Designing an antibody against the histidine kinase BarA

This site on the signal transduction histidine-protein kinase BarA poses a mixed chemical problem. The end of a helix and its neighbouring loops set a few hydrophobic side chains among amides, acids and exposed backbone, so an antibody must cover the greasy parts while finding partners for the polar groups it takes from water.

Target sequence: MKVLYIDDSPLQIKLMGIFLKNNPKLELVPAQSGKEGIYKAQNEPTDIILLDMEMPEMDGEAVLKALKQSHLTSDIPVIMFTSSDEPGLEEKLVNLGAAAFLKKPHGIQALNNTITMVIDRAN

Starting antibody Fv: VH: QVQLLESGGGLVQPGGSLRLSCAASGFTLSSDDMSWVRQAPGKGLEWVSGIRRKGGRTYYADSVKGRFTISRDNSKNTLYLQMNSLRAEDTAVYYCARVNPRSGSRFDYDYWGQGTLVTVSS VL: QSVLTQPPSASGTPGQRVTISCSGSSSNIEFGHVSWYQQLPGTAPKLLIYKNNERLSGVPDRFSGSKSGTSASLAISGLQSEDEADYYCSALDPKVDGLVFGGGTKLTVL

In silico complex, binder last:
């Protein structure tokens, strides 16, 4: 399964690669900006998207909207990541089409459980 | 050897309908992503529609959404393009094309048919 | 108006090296993959280059592709008379939500 991870931090991308290497069924595809992430999701086969909310220029909400408006990517489940405690944020993102929401900081177990739940629900 | 053969083109009036076929040989059509690409006489190439190998999800250019339907019949190894509400600007040679499986992209076409001409004219 | 801009024509003599440009934007070429097609007169297009610079099997190594910023180039070294054709670049464009082709370049071998 191909997992597209959209995060502007090279360090976070590297850490996600380490977190996911214990699951040989998953292949991480990185994107370091919202624009790059949208392009890769449209151009390449992608089974699930991990999307960081806090990014410069094009934040995760804008990326989520673009992904759900495109006929090429609207069916790809998107897990949102954020450190925000804003009330009602999770409901807002789910209403915009997010498949799940994961608050930072999170452990590797919470990440794996969320990915598994989203994959099972998409099947 | 891979071959694609389009058929079903012809002359049709504006508002009419036409169904194009693309017979595939040398590979199983459902194993690869497929597309239709068109070329108006004397003009460049324009992507029209695509269909994924798995799940059969379909995609359309804005210029044809709601009017054209891509489909396939795996038992006949054949791709189709149903064209409704045809307009003069739909006049073109229509090619079917197979996505290159090694490209990692849904839009790189390594095999093309010979094309079939659709003319929309009153 | 084409999203990807190519010169309408190019020419060279046998043995020469010619280049064909394809100008786009940050949304299509800069972050993406450019492909190149050859179309001989009266025939269907033929894929030459994908992923910016990868030659399809069977394409002579005198064909090469490159990308820099928002522009891409197809280079043909050792030009031959059979290279006389139309050449198209292509890229995915998220703003169009689909594939776009350049307007094409007619290459004449003098």
């Amino acid at each position: 399964m191909k997992v597209l991870y959209i995060d502007d931090s090279p360090l976070q991308i590297k850490l996600m690669g380490i977190f996911l290497k214990n699951n040989p069924k998953l292949e991480l595809v990185p994107a370091q900006s919202g624009k790059e992430g949208i392009y890769k999701a449209q151009n390449e086969p992608t089974d699930i998207i991990l999307l960081d909310m806090e990014m410069p220029e094009m934040d995760g909400e804008a990326v989520l909207k673009a992904l759900k408006q495109s006929h090429l990517t609207s069916d790809i489940p998107v897990i949102m990541f954020t450190s925000s405690d804003e009330p009602g944020l999770e409901e807002k993102l789910v209403n915009l089409g997010a498949a799940a929401f994961l608050k930072k900081p999170h452990g590797i177990q919470a990440l794996n459980n969320t990915i598994t739940m989203v994959i099972d629900r998409a099947n | 050897q891979v071959q694609l053969l389009e058929s079903g083109g012809g002359l049709v009036q504006p508002g009419g309908s036409l169904r194009l076929s693309c017979a595939a040989s040398g590979f199983t059509l459902s194993s690869d992503d497929m597309s239709w690409v068109r070329q108006a006489p004397g003009k460049g190439l324009e992507w029209v529609s695509g269909i994924r190998r798995k799940g059969g999800r379909t995609y359309y250019a804005d210029s044809v959404k709601g009017r054209f339907t891509i489909s396939r019949d795996n038992s006949k190894n054949t791709l189709y393009l149903q064209m409704n509400s045809l307009r003069a600007e739909d006049t073109a040679v229509y090619y079917c094309a197979r996505v290159n499986p090694r490209s990692g992209s849904r839009f790189d076409y390594d095999y093309w048919g010979q094309g079939t001409l659709v003319t929309v004219s009153s | 108006q084409s999203v990807l801009t190519q010169p309408p024509s190019a020419s060279g003599t046998p043995g020469q090296r010619v280049t064909i440009s394809c100008s786009g934007s940050s949304s299509n070429i800069e972050f993406g993959h450019v492909s190149w097609y050859q179309q001989l007169p009266g025939t269907a297009p033929k894929l030459l280059i994908y992923k910016n610079n990868e030659r399809l099997s069977g394409v002579p190594d005198r064909f090469s592709g490159s990308k820099s910023g928002t522009s891409a180039s197809l280079a043909i070294s050792g030009l031959q008379s059979e290279d006389e054709a139309d050449y198209y670049c292509s890229a995915l464009d998220p703003k169009v939500d689909g594939l776009v082709f350049g307007g094409g370049t007619k290459l004449t071998v003098l």

All structures and outcomes here are computed predictions, not laboratory measurements. Numbering is sequential along each chain. Antibody residues are marked heavy or light, and all others belong to BarA.

1. Is heavy Arg52 to Gln worth making? This CDR-H2 arginine forms a salt bridge with Asp75 and a hydrogen bond to the Leu72 backbone. Prediction: Probably, yes; a gain in binding is expected. The glutamine holds no lasting contact, and heavy Lys65 loses its hydrogen bond to His71, so the contacts do not explain the gain. The replacement enters the working design.

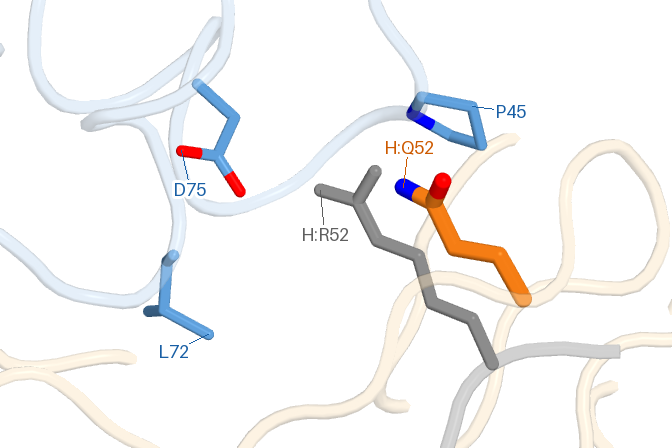
Heavy Arg52 to Gln, with the old side chain gray, the new one orange, and target Pro45, Leu72 and Asp75 blue. Only one of the repeated predictions is pictured each time, with dashes for its possible hydrogen bonds; the text follows the consensus of the predictions, so the two can differ.

2. Is heavy Gly104 to Arg neutral for binding? The glycine, in CDR-H3, only grazes Asn43, Glu44 and Pro45. Prediction: Yes, about neutral. The arginine forms salt bridges with Glu27 and Glu44 but also approaches Lys2, whose like charge may offset the attraction. The working design keeps glycine.

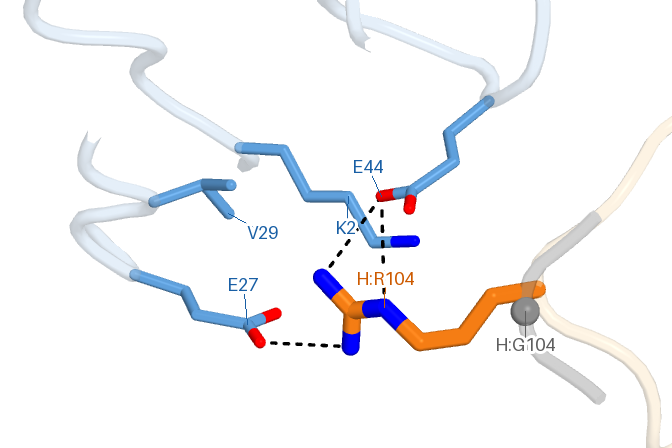
Heavy Gly104 to Arg, with target Lys2, Glu27, Val29 and Glu44.

3. Would you expect heavy Arg57 to Tyr to help engage the target? This CDR-H2 arginine rests against Asp75 and hydrogen-bonds to the Leu72 backbone. Prediction: No, engagement seems unaffected. Tyrosine gives up the bond but still lies against Asp75, which suggests that covering this surface is enough here. Arginine stays.

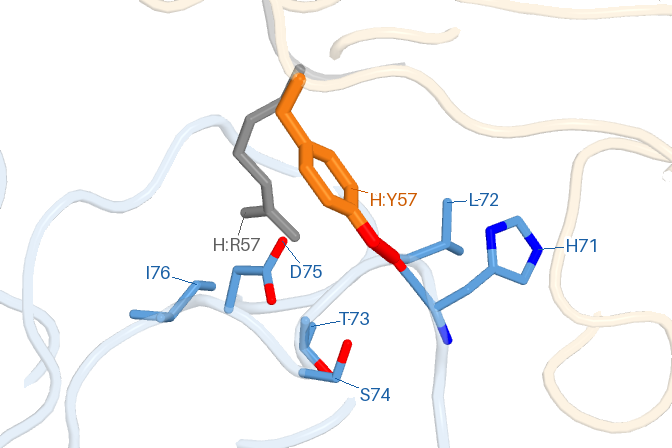
Heavy Arg57 to Tyr, beside the target stretch from His71 to Ile76.

4. Is light Pro94 to Ser worth a try? The proline, in CDR-L3, makes only faint contact with Ile38 and Gln42. Prediction: Probably, yes; binding should improve. The serine backbone hydrogen-bonds to Gln42, and the light Asn28 backbone gains a bond to Tyr39. Proline has no backbone NH and restricts a loop's shape, so its removal may matter more than the added hydroxyl. Serine is carried forward.

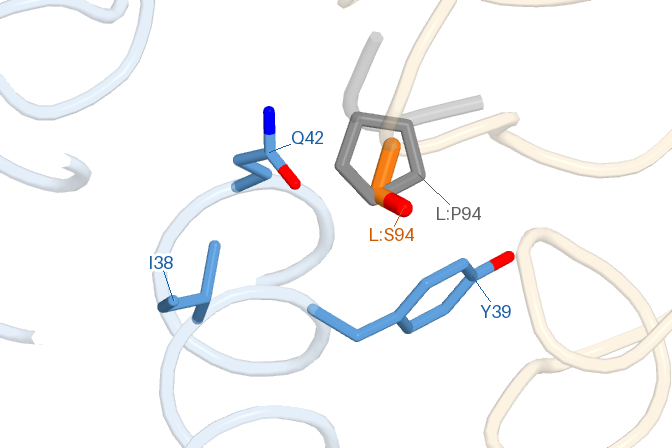
Light Pro94 to Ser, with target Ile38, Tyr39 and Gln42.

5. Are light Gly32 to Ser and light Ser94 to Tyr neutral together? The CDR-L1 glycine brushes Tyr39, while the CDR-L3 serine bonds to Gln42 through its backbone. Prediction: No, they are strongly detrimental. Light Ser32 settles against Tyr39, but light Tyr94 scarcely reaches Gln42. Tyr39 trades its bond with light Asn28 for one with light Gly32's neighbour, light His33, and heavy-chain contacts with His71 and Pro45 are lost. The added bulk may shift the whole fit, though neither replacement can be blamed alone. Both are dropped.

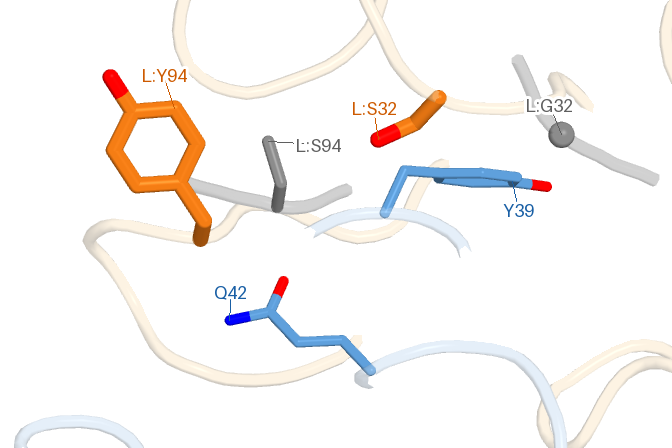
Light Gly32 to Ser and light Ser94 to Tyr, with target Tyr39 and Gln42.

6. Would heavy Lys54 to Phe help the antibody engage? This CDR-H2 lysine has no persistent contact with BarA. Prediction: No, it should hinder engagement. Phenylalanine finds no partner either, leaving the loss unexplained by contacts. Lysine is retained.

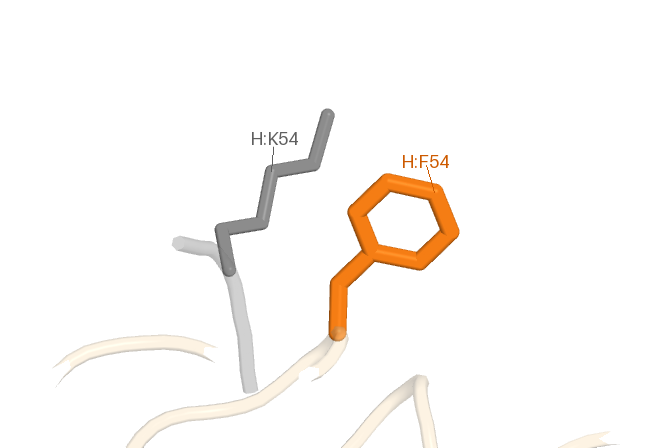
Heavy Lys54 to Phe, with the old antibody laid onto the new pose and no target residue near enough to draw.

7. Is light Asn28 to Tyr worthwhile? The backbone of this CDR-L1 asparagine hydrogen-bonds to Tyr39. Prediction: Probably not; binding is expected to fall sharply. The new tyrosine makes no stable contact, and the bond from light Ser94 to Gln42 also disappears. Asparagine may support a loop shape that presents both backbones to the target helix, and it stays in the working design.

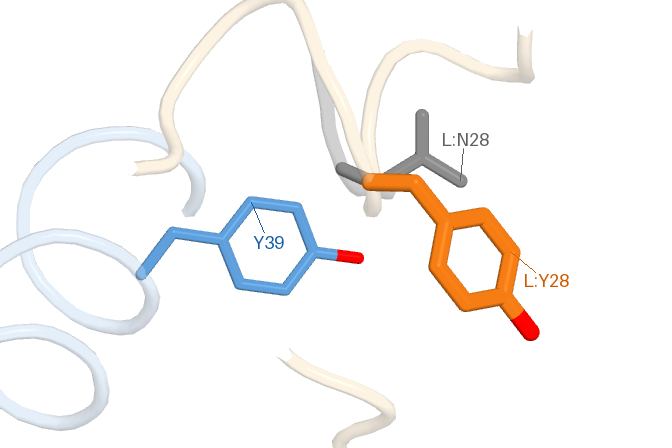
Light Asn28 to Tyr, with target Tyr39.

8. Is heavy Ser105 to Gly a neutral change? This CDR-H3 serine hydrogen-bonds to Asn43. Prediction: No, it is detrimental. Glycine merely skims Asn43, and new contacts from heavy Arg106 to Asn43 and the Glu44 backbone do not compensate. The missing hydroxyl is a likely cause, perhaps along with a looser loop. Serine remains.

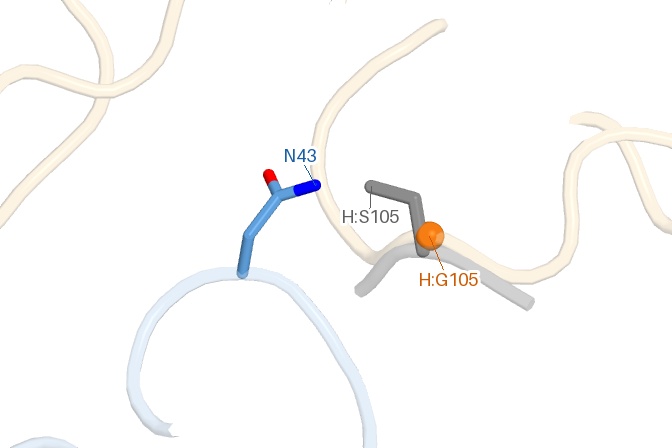
Heavy Ser105 to Gly, with target Asn43.

9. Would you expect light Leu92 to Gly to help? This CDR-L3 leucine nestles against Tyr39, Gln42 and Asn43, and its backbone bonds to Tyr39. Prediction: No, it should greatly hinder engagement. The backbone bond survives, but the packing goes, as do the bonds from heavy Ser105 to Asn43 and light Ser94 to Gln42. Although heavy Arg106 and heavy Phe107 now lean on Asn43, leucine's bulk seems necessary to seat the helix. Leucine is kept.

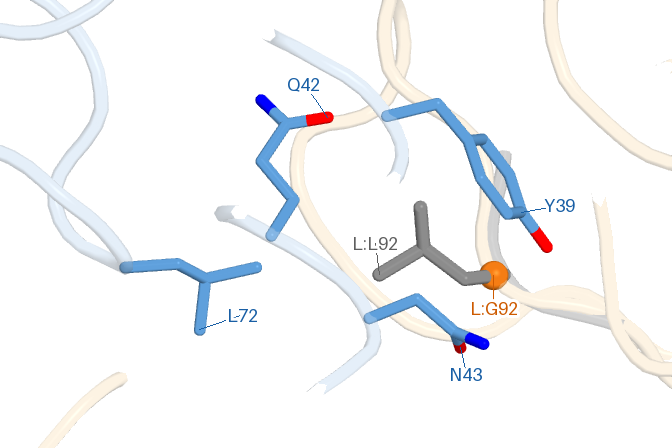
Light Leu92 to Gly, with target Tyr39, Gln42, Asn43 and Leu72.

10. Is it worth combining heavy Gly55 to Arg with heavy Arg106 to Lys? The CDR-H2 glycine has no regular partner. The CDR-H3 arginine covers Pro45, bonds to the backbones of Ala41, Gln42 and Leu72, and pairs backbone to backbone with Asn43. Prediction: Not for binding; little change is expected. Heavy Arg55 just brushes Asp75. The lysine loses the Ala41 bond but adds packing against Asn43 and Glu44, possibly an even trade. Neither replacement is adopted at this step.

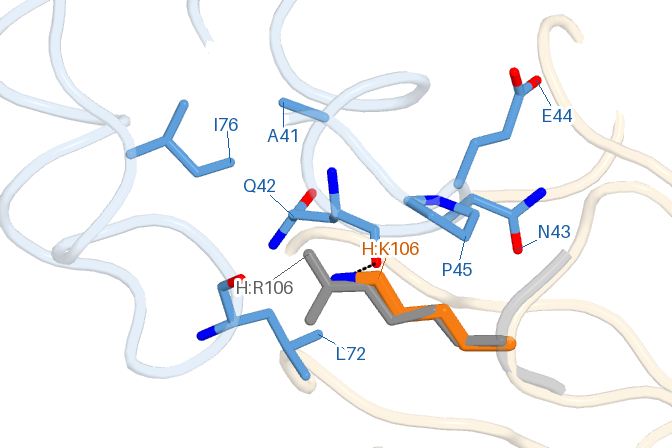
Heavy Arg106 to Lys, with target Ala41 through Pro45, Leu72 and Ile76.

11. Is light Leu92 to Lys neutral as far as binding goes? The leucine lies against Tyr39, Gln42 and Asn43, with a backbone bond to Tyr39. Prediction: No, it is severely detrimental. The modelled complex is too uncertain for its contacts to be read. A plausible cause is the cost of burying a charge where a branched hydrophobic side chain fits. The working design is unchanged.

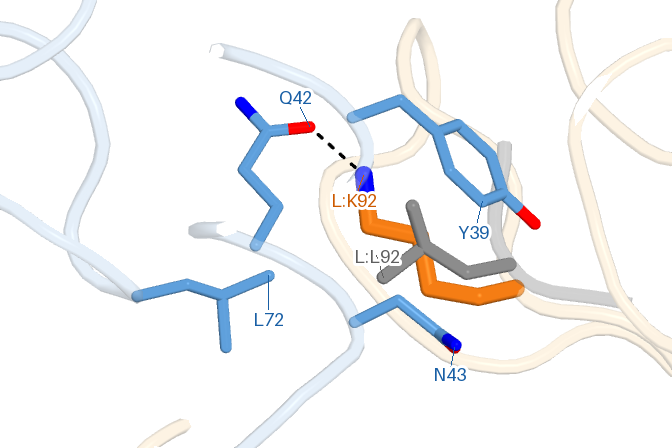
Light Leu92 to Lys, with target Tyr39, Gln42, Asn43 and Leu72.

12. Would heavy Arg106 to Ser aid engagement? The arginine rests on Pro45 and bonds to the backbones of Ala41, Gln42, Asn43 and Leu72. Prediction: No, it should weaken engagement. Serine keeps only the backbone pairing with Asn43, although heavy Phe107 gains contact with that residue. Serine is probably too short to cover Pro45 or reach the carbonyls at the helix end, which suit a positive charge. It is not adopted.

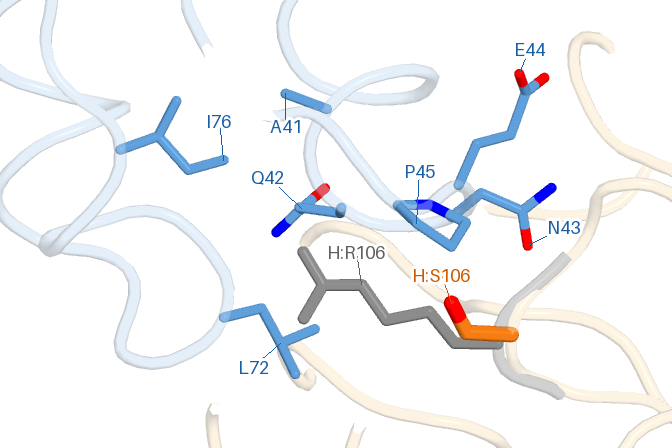
Heavy Arg106 to Ser, with target Ala41 through Pro45, Leu72 and Ile76.

13. Is light Ala91 to Gly worth making? This CDR-L3 alanine has only glancing contact with Tyr39. Prediction: Not for binding; no real change is expected. Glycine touches Tyr39 just as lightly, so the methyl group seems to add little. Heavy Arg106 loses its packing against Pro45 and light Asn28 its bond to Tyr39, without evident cost. Alanine stays.

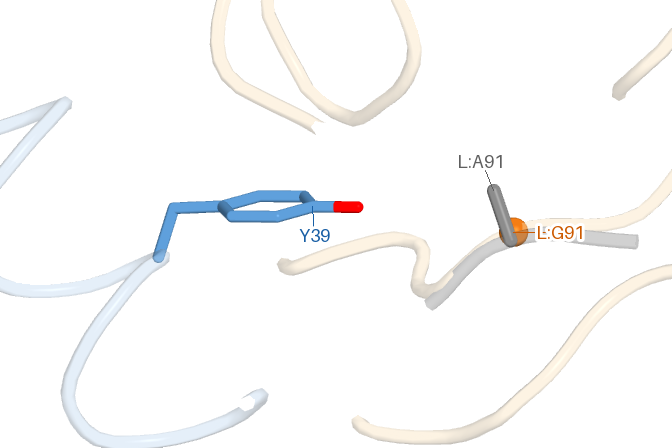
Light Ala91 to Gly, with target Tyr39.

14. Is light Gly32 to Leu a neutral replacement? The CDR-L1 glycine sits just within reach of Tyr39. Prediction: No, it is highly detrimental. Leucine only grazes Tyr39, Gln42 and Asn43. Asn43 gains contacts with light His33 and heavy Arg106 but loses its bond to heavy Ser105, while light Asn28 loses its bond to Tyr39 and light Phe31 leaves Lys35. As in step 5, a side chain here may distort the loop's fit. Glycine is retained.

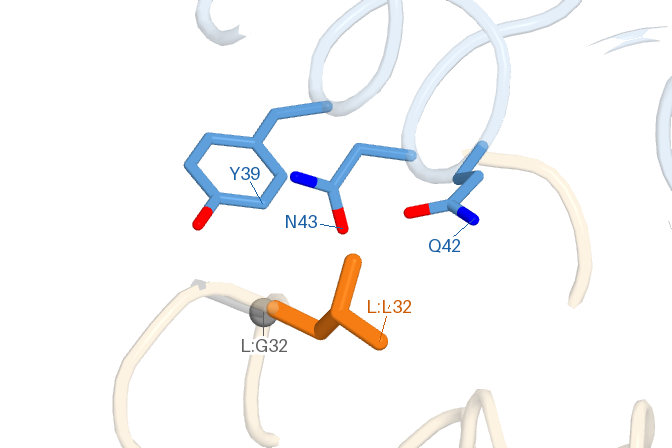
Light Gly32 to Leu, with the old antibody laid onto the new pose beside target Tyr39, Gln42 and Asn43.

15. Would you expect heavy Arg106 to Lys together with light Phe31 to Arg to help? The arginine covers Pro45 and bonds to the backbones of Ala41, Gln42, Asn43 and Leu72; the CDR-L1 phenylalanine lies across Lys35, Glu36 and Tyr39. Prediction: Yes, the pair should help. Light Arg31 still lies against Tyr39 and adds a hydrogen bond to Gln42. Heavy Lys106 keeps the backbone pairing with Asn43 and runs along Asn43, Glu44 and Pro45. Heavy Asp33 now meets Pro45, heavy Gln52 bonds to Asp47, and heavy Tyr59 leaves His71. Heavy Arg57 exchanges its His71 bond and Asp75 salt bridge for a bond to the Thr46 backbone. This resettling may explain the gain, but neither replacement is tested alone. Both join the working design.

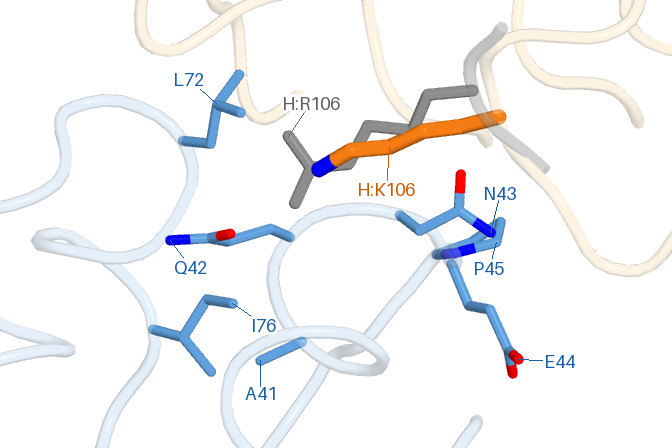
Heavy Arg106 to Lys, beside target Ala41 through Pro45, Leu72 and Ile76.

16. Is light Lys95 to Ser worth it? This CDR-L3 lysine makes no sustained contact with BarA. Prediction: Not for binding, which should stay about the same. Serine is equally unengaged, and heavy Asp33 slips off Pro45. The position probably contributes little directly, and lysine remains.

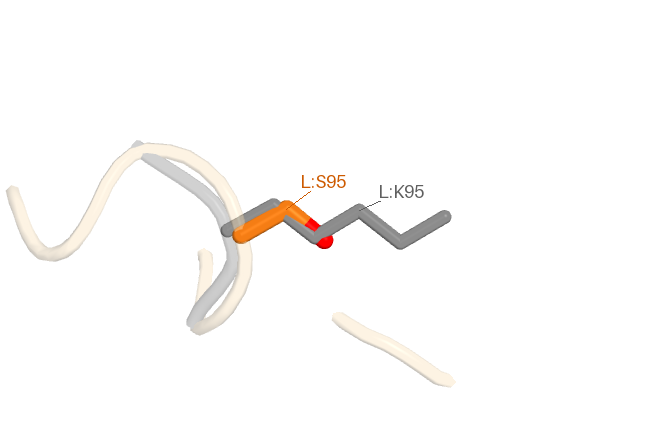
Light Lys95 to Ser, with no target residue near enough to draw.

The best design overall carries heavy Arg52 to Gln, heavy Arg106 to Lys, light Phe31 to Arg and light Pro94 to Ser. It is predicted to bind far better than the starting antibody, and its interface is modelled with confidence.

Final sequence: VH: QVQLLESGGGLVQPGGSLRLSCAASGFTLSSDDMSWVRQAPGKGLEWVSGIQRKGGRTYYADSVKGRFTISRDNSKNTLYLQMNSLRAEDTAVYYCARVNPRSGSKFDYDYWGQGTLVTVSS VL: QSVLTQPPSASGTPGQRVTISCSGSSSNIERGHVSWYQQLPGTAPKLLIYKNNERLSGVPDRFSGSKSGTSASLAISGLQSEDEADYYCSALDSKVDGLVFGGGTKLTVL

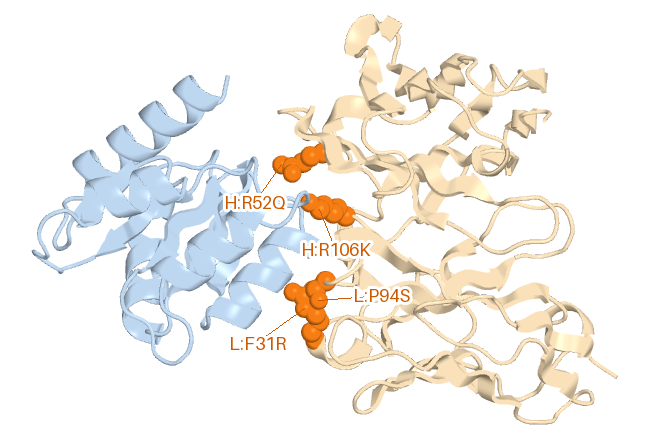
The whole final complex, with BarA pale blue, the antibody pale orange and the side chains that differ from the start as orange spheres.

What does BarA want from a binder? The predictions favor a close fit around Tyr39, Gln42 and Asn43: hydrophobic leucine at light 92, a hydrogen-bonding serine at heavy 105, and glycine at light 32 and asparagine at light 28, probably for loop shape. Serine is preferred to proline at light 94, although its Gln42 bond is not among the final contacts. Heavy 106 calls for a long, positive side chain reaching Pro45, with lysine there and arginine at light 31 favored as a pair.

Along the target loops, the predictions prefer neutral glutamine to arginine at heavy 52, where it ends up bonding to Thr46 and Asp47. In the final model, aromatic heavy Tyr59 and heavy Phe107 cover Leu72, while light Asp97 bonds to Ser70 and the His71 backbone.

The predictions argue against glycine or lysine at light 92, added bulk at light 28 or 32, shorter side chains such as glycine at heavy 105 or serine at heavy 106, and phenylalanine at heavy 54. Extra salt bridges from heavy 104 bring no expected gain, so the fit around the helix comes first.